# Mutations in a helical minibinder against a putative Leptonema lipoprotein

Target, all or part of a putative lipoprotein from Leptonema: MARILVLAILTLLFTACHDPVEQKCLKICDKVVQCAASDQGAELQTRVRISCMDGCTIHQADILECYNENMECETLGKCMFNAIMSQY

Starting binder, 89 residues: QEQEQKIQQKLEELAEEINKLQKKAEEMKKKGGGDEKEKKEIKKMIKENKEKLRKLKEEIEQVGDKKVAEESWKKLLILFILLLDIILQ

This is the structural model for those sequences.
């Protein structure tokens, strides 16, 4: 009983400790692909998503200063550009 | 109308330049990395494309037609993300 309960609690803790940076970047990059590449082929959409995830995981704090899940695509583009490109 | 055509032409030209840069970066990686001259050339191309993106962003911000601005931002965002992929390699 006690050992099974401990394993269940540890399993829940591992799932609850999932990287919150990755979770937010997944949502941000889904919107980026939807905004910019929804009319593109699957290969380009996948490349855009992967590249977005790489940039977002590095620059999430800056992106979140302007990001809003309800923002229009033009505003999202400005947010992403200003948050990331100024650093390079 | 002329503004829209000018912006679309610049977007297409920049897309071609970024595609060339991507191919060059891939070729350098396939031969086990480049020498110092090849690395300098790629860094120069990145800086040039970054500046062209920045200038085009400013031109798009001045577009009065909302539909043209939105379509142009979509294309600019793709190019920005593709250049970012090259930078982060």
């Amino acid at each position: 009983m006690a050992r099974i309960l401990v394993l269940a609690i540890l399993t829940l803790l591992f799932t609850a400790c999932h990287d919150p940076v990755e979770q937010k970047c997944l949502k941000i990059c889904d919107k980026v692909v939807q905004c910019a590449a929804s009319d593109q082929g699957a290969e380009l959409q996948t490349r855009v998503r992967i590249s977005c995830m790489d940039g977002c995981t590095i620059h999430q704090a800056d992106i979140l200063e302007c990001y809003n899940e309800n923002m229009e695509c033009e505003t999202l583009g400005k947010c992403m550009f200003n948050a990331i490109m100024s650093q390079y | 109308q002329e503004q829209e055509q000018k912006i679309q032409q610049k977007l297409e030209e920049l897309a071609e330049e970024i595609n060339k840069l991507q191919k060059k970066a891939e070729e350098m990686k396939k031969k086990g990395g480049g020498d110092e001259k090849e690395k300098k050339e790629i860094k120069k191309m990145i800086k040039e494309n970054k500046e062209k993106l920045r200038k085009l962003k400013e031109e798009i911000e001045q577009v009065g037609d909302k539909k043209v601005a939105e379509e142009s931002w979509k294309k600019l965002l793709i190019l920005f993300i593709l250049l970012l992929d090259i930078i982060l390699q």

The site is largely helical. It includes a hydrophobic patch (target Met80, Phe81, Ile84, Met85 and Tyr88) and a stretch of mixed polarity (target Ala36, Arg47, Val48, Ser51 and Asp54). The binder meets it with helix 3, supported by helix 2. All structures and binding changes come from computational prediction, not laboratory measurement.

Each round mutates the incumbent, the best design so far, and is compared with it. Residues belong to the binder unless labelled as the target's.

Round 1. Lys50Met+Lys57Ile+Glu61Asp+Lys74Arg. Lys50 lies against target Met85 and Tyr88, hydrogen bonding to the latter's backbone. Lys57 meets target Phe81, Glu61 grazes target Lys78, and Lys74 rests on target Ala36. The thing to know about this set is that it greatly weakens the predicted interaction. Met50 loses the hydrogen bond, Ile57 keeps its contact, and Arg74 only skims the surface. Asp61 pairs with target Lys78 but sits near the like-charged target Glu74. No single cause can be separated out.

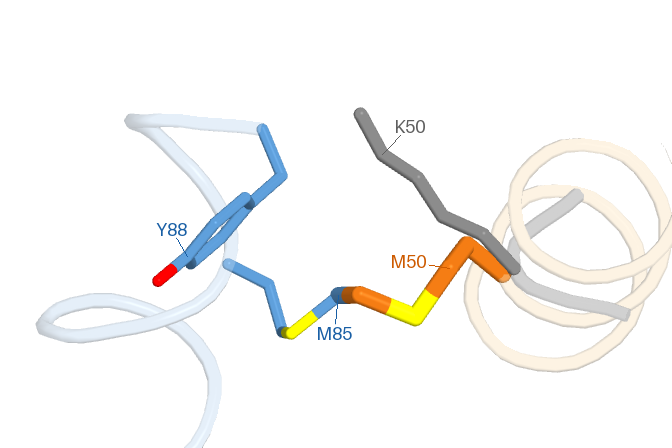
Lys50Met beside target Met85 and Tyr88, with the old side chain gray, the new one orange and target residues blue. Dashes in these pictures mark polar contacts in a single prediction; the description keeps to bonds found in a majority of the models.

Round 2. Gln22Asp changes a helix 1 residue that brushes target Arg47. Modeling suggests that the binder retains about the same affinity, so the incumbent stays. Both Asp22 and Asp85 now form salt bridges with that arginine. Such pairs may gain little over contact with water.

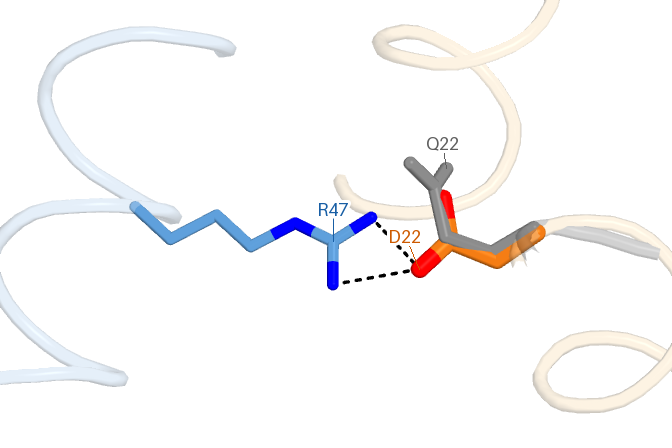
Gln22Asp beside target Arg47.

Round 3. Gln62Lys+Phe80Met. Gln62 has no lasting target contact, while Phe80 sits against target Met80, Phe81, Ile84 and Met85. The predicted effect is that binding gets neither stronger nor weaker, and the pair is dropped. Lys62 stays clear of the target, and the new methionine keeps all those partners except target Ile84. A flexible hydrophobic chain can apparently stand in for the ring.

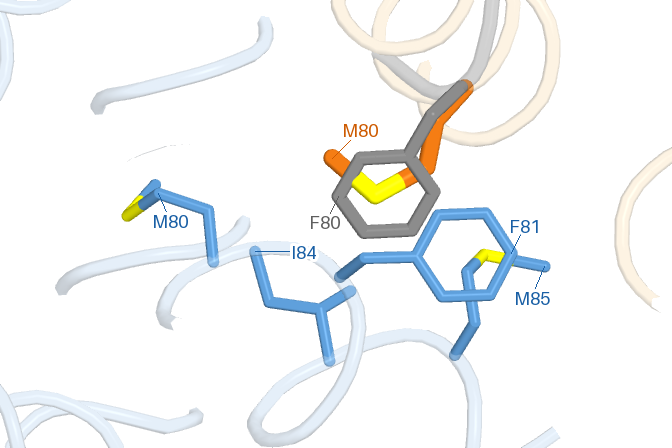
Phe80Met with target Met80, Phe81, Ile84 and Met85.

Round 4. Arg54His+Ile81Leu. Arg54, on helix 2, just reaches target Phe81, and Ile81, on helix 3, contacts target Val48 and Ser51. This pair strengthens the predicted interaction and becomes the incumbent. His54 lies against target Phe81 and Met85. Leu81 meets target Ser51 and Cys52, with a backbone hydrogen bond to the serine, and Leu76 gains contact with target Phe81. Better fit at either mutated position could explain the gain.

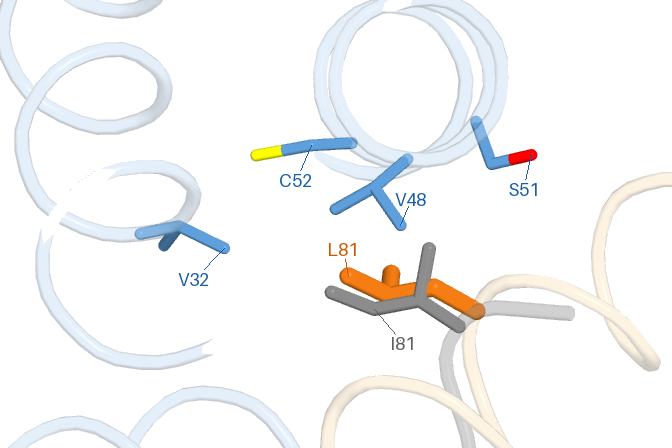
Ile81Leu with target Val32, Val48, Ser51 and Cys52.

Round 5. Asp85Glu lengthens an acidic side chain lying near the like-charged target Asp54. In the model, the binder keeps roughly its affinity, and the incumbent stands. Glu85 trades that repulsion for a salt bridge with target Arg47. As in round 2, pairing with this arginine seems to add little.

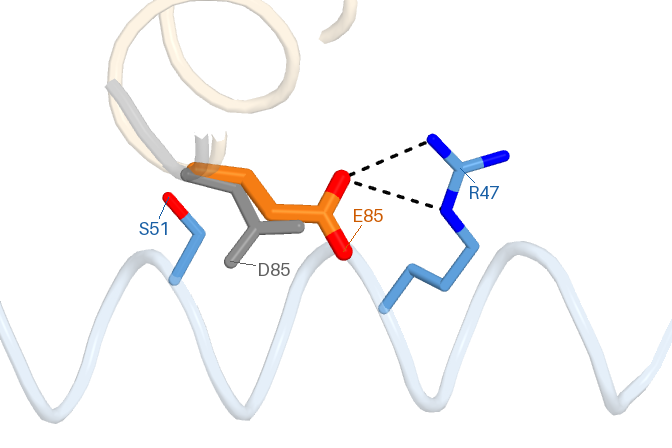
Asp85Glu with target Arg47 and Ser51.

Round 6. Glu70Met+Leu88Pro. Glu70 touches target Glu74 and is near target Glu72, while Leu88 contacts target Asp54, Ile58 and Tyr88. The expected effect is that binding gets much weaker. Met70 only grazes target Glu74, and Pro88 makes no lasting contact. Proline removes leucine's reach and may unsettle the end of helix 3, although Met70 could also contribute.

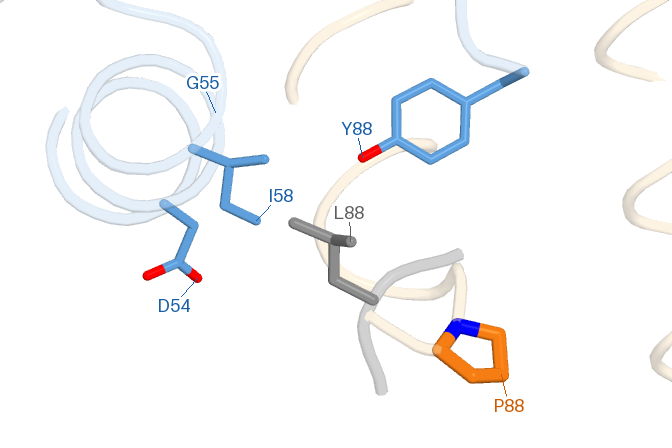
Leu88Pro with target Asp54, Gly55, Ile58 and Tyr88.

Round 7. Leu77Ile+Phe80Met. Leu77 rests on target Val32 and Ala36, and Phe80 on target Met80, Phe81 and Met85. Together these mutations strengthen the modeled interaction and are carried forward. Ile77 shifts to target Gly77 and Phe81, and the methionine adds target Ile84, though Leu88 loses some contact. The two neighbors may fit the hydrophobic patch better together. Round 3 included Phe80Met without a gain, but on another background, so neither earns sole credit.

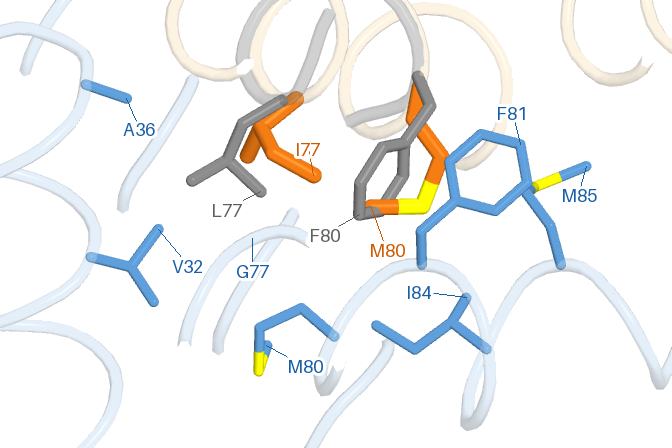
Leu77Ile+Phe80Met with target Ala36, Gly77, Met80, Phe81, Ile84 and Met85.

Round 8. Glu70Asp+Leu81Pro+Leu82Ser+Leu84Val, all on helix 3. Glu70 touches target Glu74, Leu81 meets target Ser51 and Cys52, Leu82 meets target Leu44 and Arg47, and Leu84 meets target Ile84 and Tyr88. Modeling suggests a large loss of affinity. No reliable bound arrangement emerges, so new contacts cannot be described. A proline within the helix and the loss of several leucines plausibly disrupt the binding face.

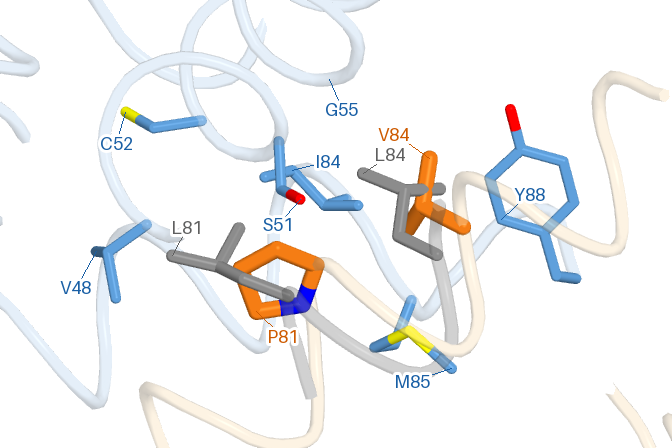
Leu81Pro+Leu84Val with target Val48, Ser51, Cys52, Ile84 and Tyr88.

Round 9. Leu81Arg acts alone on the leucine that sits against target Ser51 and Cys52. The predicted result is much weaker binding. Arg81 keeps target Cys52 and forms a salt bridge with target Asp62, but the binder shifts, losing the backbone hydrogen bond and His54's contact with target Met85. A long, charged side chain appears not to fit where leucine does.

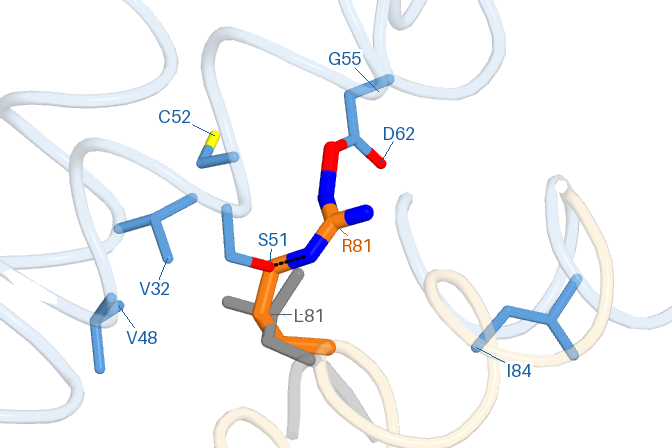
Leu81Arg with target Val48, Ser51, Cys52 and Asp62.

Round 10. Ala69Lys+Lys74Leu. Ala69 skims target Glu74, and Lys74 lies on target Ala36. The pair weakens the predicted interaction. Lys69 now presses against target Glu74, and Leu74 contacts target Cys35, Ala36 and Cys73. Meanwhile Lys66 loses a salt bridge with target Glu72, and Ile78 leaves target Val48. The added contacts may come at the expense of their neighbors.

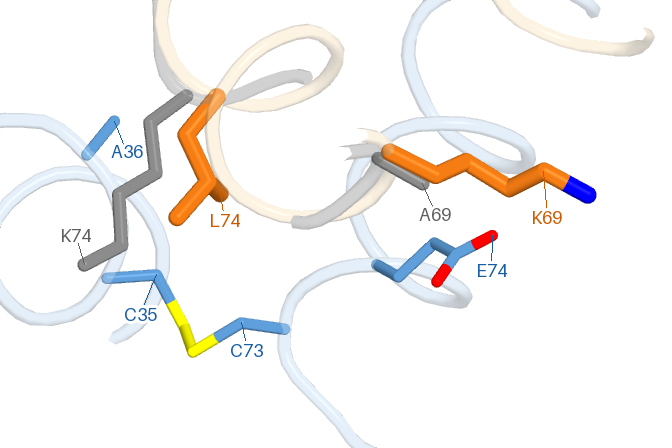
Ala69Lys+Lys74Leu with target Cys35, Ala36, Cys73 and Glu74.

Round 11. Val68Ala shortens a helix 3 residue with no persistent target contact. Modeled affinity is essentially retained, and the incumbent is unchanged. Ala68 also stays clear of the target, which probably explains the indifference. Glu70 is no longer close to target Glu72 and Glu74, without evident benefit.

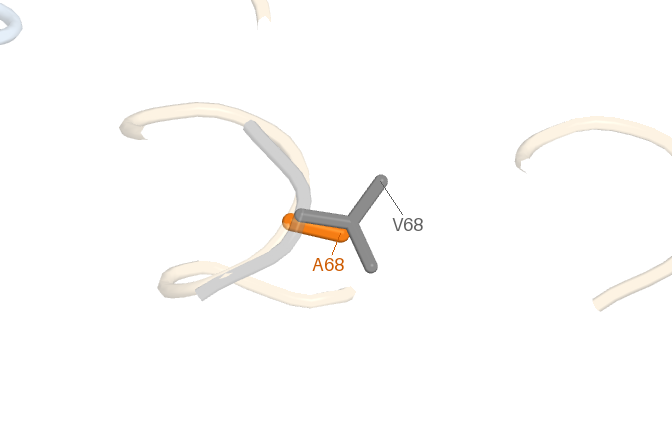
Val68Ala, with no target residue near enough to be drawn.

Round 12. Lys50Ala trims a side chain that touches target Tyr88 and hydrogen bonds to its backbone. The expected effect is that binding gets stronger, and this design becomes the incumbent. Ala50 still meets the tyrosine, and Leu88 regains target Asp54. The hydrogen bond appears dispensable, and a small side chain may let the surfaces settle together more easily.

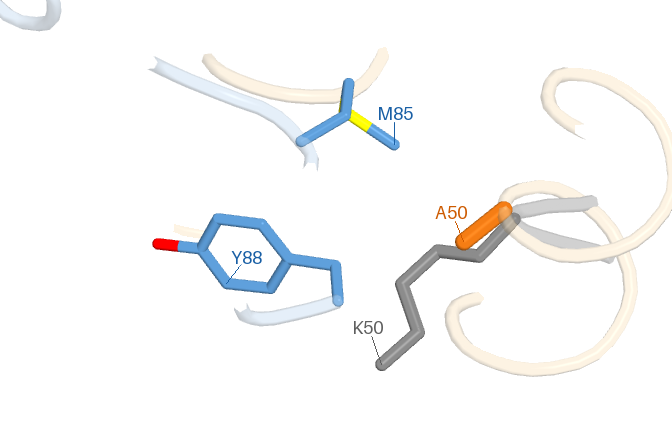
Lys50Ala beside target Met85 and Tyr88.

Round 13. Lys66Phe+Leu76Ala+Ile78Val+Leu81Ile. Lys66 forms salt bridges with target Glu72 and Glu74, and Leu76 touches target Phe81. Ile78 spans target Ala36, Leu44 and Val48, and Leu81 meets target Ser51 and Cys52. The set sharply weakens the computed interaction. Phe66 cannot form the salt bridges, Ala76 loses contact, and Val78 keeps only target Ala36. Ile81 meets target Val48 and Cys52 without the backbone hydrogen bond. These losses probably add up.

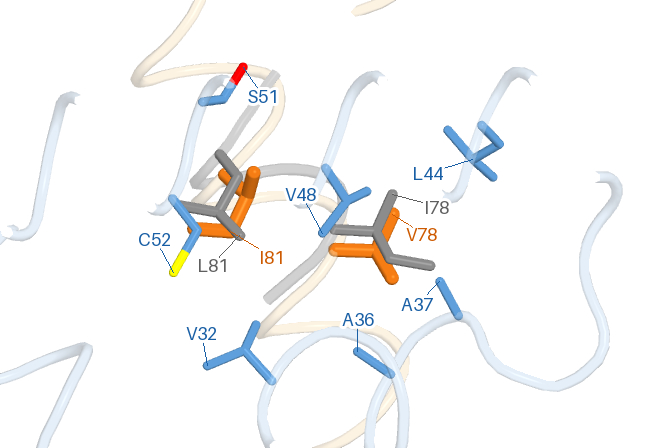
Ile78Val+Leu81Ile with target Ala36, Leu44, Val48, Ser51 and Cys52.

Round 14. Leu53Ile+Glu70Asp. Leu53 leans on target Phe81, and Glu70 lies near target Glu72 and Glu74. Modeling suggests that the binder loses affinity. Ile53 keeps its partner, Asp70 remains near target Glu74, and Ile78 gains target Ala37, so the contacts do not explain the decline. Both replacements favor helices less than the originals, which might matter.

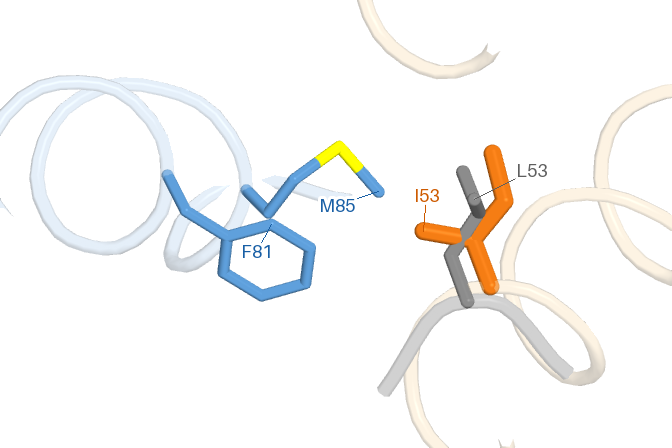
Leu53Ile with target Phe81 and Met85.

Round 15. Met80Gly removes the side chain that sits against target Met80, Phe81, Ile84 and Met85. Binding is expected to get weaker. Gly80 only brushes target Ile84 and Met85, while Ile77 moves from target Ala36 onto target Met80 and Phe81. That adjustment apparently cannot replace the lost hydrophobic bulk, and glycine may also loosen the helix.

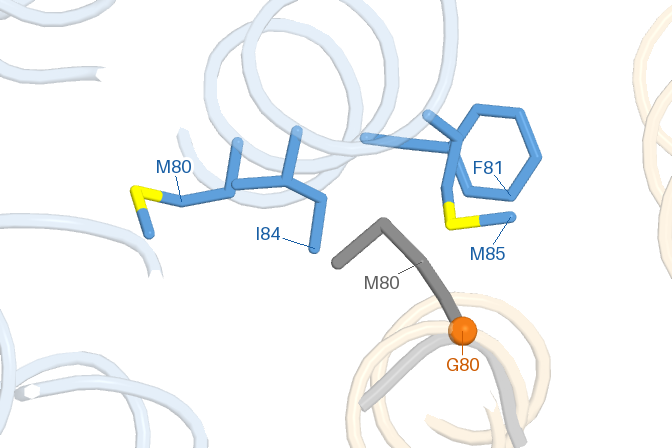
Met80Gly with target Met80, Phe81, Ile84 and Met85.

Round 16. Lys74Arg+Met80Arg. Lys74 rests on target Ala36, and the binder's Met80 occupies the hydrophobic patch. The pair severely weakens the predicted interaction, and the model finds no dependable placement for the binder. Burying a charge among nonpolar side chains is a plausible cause. However, Lys74Arg also features in the large loss of round 1 and cannot be cleared.

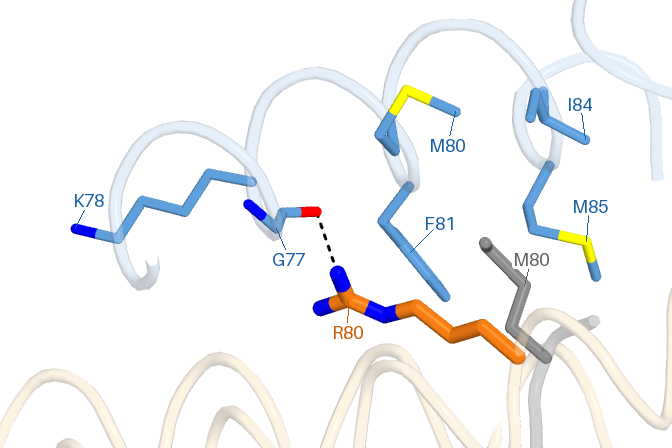
Met80Arg with target Met80, Phe81, Ile84 and Met85.

Round 17. Ala50Met+Lys74Glu. Ala50 touches target Tyr88, and Lys74 touches target Ala36. In the model, the binder loses affinity. Met50 extends to target Met85 and the binder's Glu74 keeps the lysine's partner, while Ile77 slips off target Ala36. The decline fits a preference for a small residue at position 50, but the charge reversal could equally be responsible.

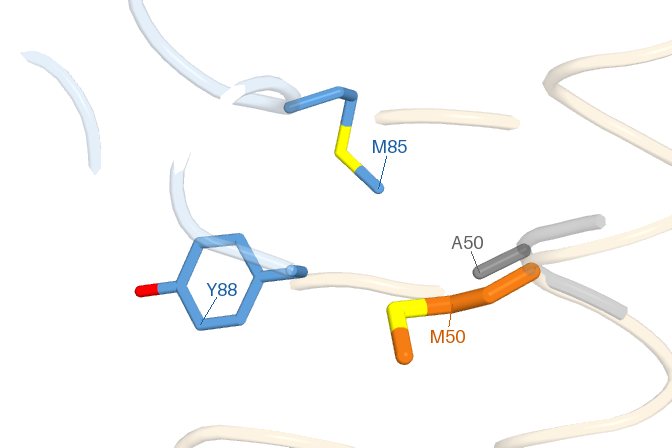
Ala50Met beside target Met85 and Tyr88.

Round 18. Leu53Val+Met80Trp. Leu53 meets target Phe81, and the binder's Met80 meets target Met80, Phe81, Ile84 and Met85. The predicted effect is far weaker binding. Both new residues keep those partners, but Ala50 leaves target Tyr88, His54 leaves target Met85, and Leu76 leaves target Phe81. Tryptophan may be bulky enough to wedge its neighbors away, though Val53 may share the blame.

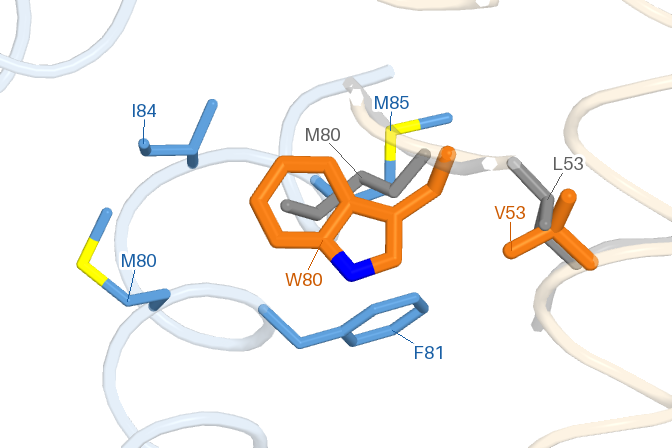
Leu53Val+Met80Trp with target Met80, Phe81, Ile84 and Met85.

Round 19. Gln1Ser+Gly34Ala+Lys57Phe+Asp85Glu. Gln1 and Gly34 lie in loops without lasting target contact, Lys57 touches target Phe81, and Asp85 sits near target Asp54. The set strengthens the predicted interaction and is kept. The loop residues remain uninvolved, Phe57 contacts target Lys78 and Phe81, and Glu85 pairs with target Arg47. Trp73 gains a hydrogen bond to target Glu74, and Ile78 adds target Ala37 and Gln40. Aromatic packing by Phe57 is a reasonable explanation, since Asp85Glu alone was neutral earlier, but it is not isolated.

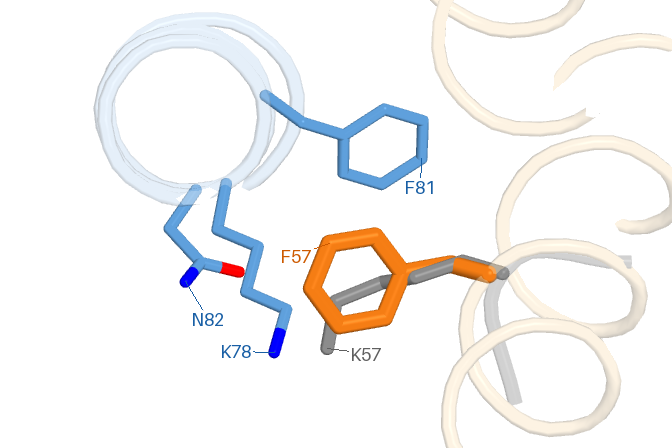
Lys57Phe with target Lys78, Phe81 and Asn82.

The best design overall is that of round 19, carrying Gln1Ser+Gly34Ala+Lys50Ala+Arg54His+Lys57Phe+Leu77Ile+Phe80Met+Ile81Leu+Asp85Glu. Its interface is modeled with confidence, and its predicted binding is far stronger than the starting binder's.

Final binder: SEQEQKIQQKLEELAEEINKLQKKAEEMKKKGGADEKEKKEIKKMIKENAEKLHKLFEEIEQVGDKKVAEESWKKLIILMLLLLEIILQ

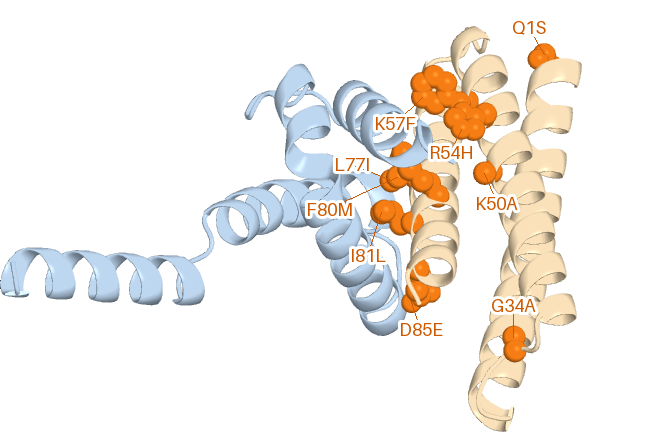
The final complex, with the target pale blue, the binder pale orange and side chains that differ from the start as orange spheres.

The predictions favor an intact helix 3 with a hydrophobic face. Position 80 suits methionine or phenylalanine against the patch around target Phe81 and Met85, and position 81 suits leucine against target Ser51 and Cys52. Ile77 and Ile78 cover the region around target Ala36, while Leu82, Leu84 and Leu88 extend the face. Leu53, His54, Phe57 and Leu76 surround target Phe81 with aliphatic and ring side chains. Position 50 does best with a small residue beside target Tyr88. Lysine is the safest choice at 74, although its replacements all came with other mutations.

The predictions disfavor arginine at 81 and glycine at 80. With less certainty, they also argue against arginine or tryptophan at 80, proline in helix 3, and shortening that helix's contacting side chains. Salt bridges to target Arg47 are tolerated but bring no clear predicted gain on their own, so well-fitted hydrophobic packing takes priority over added charge pairs.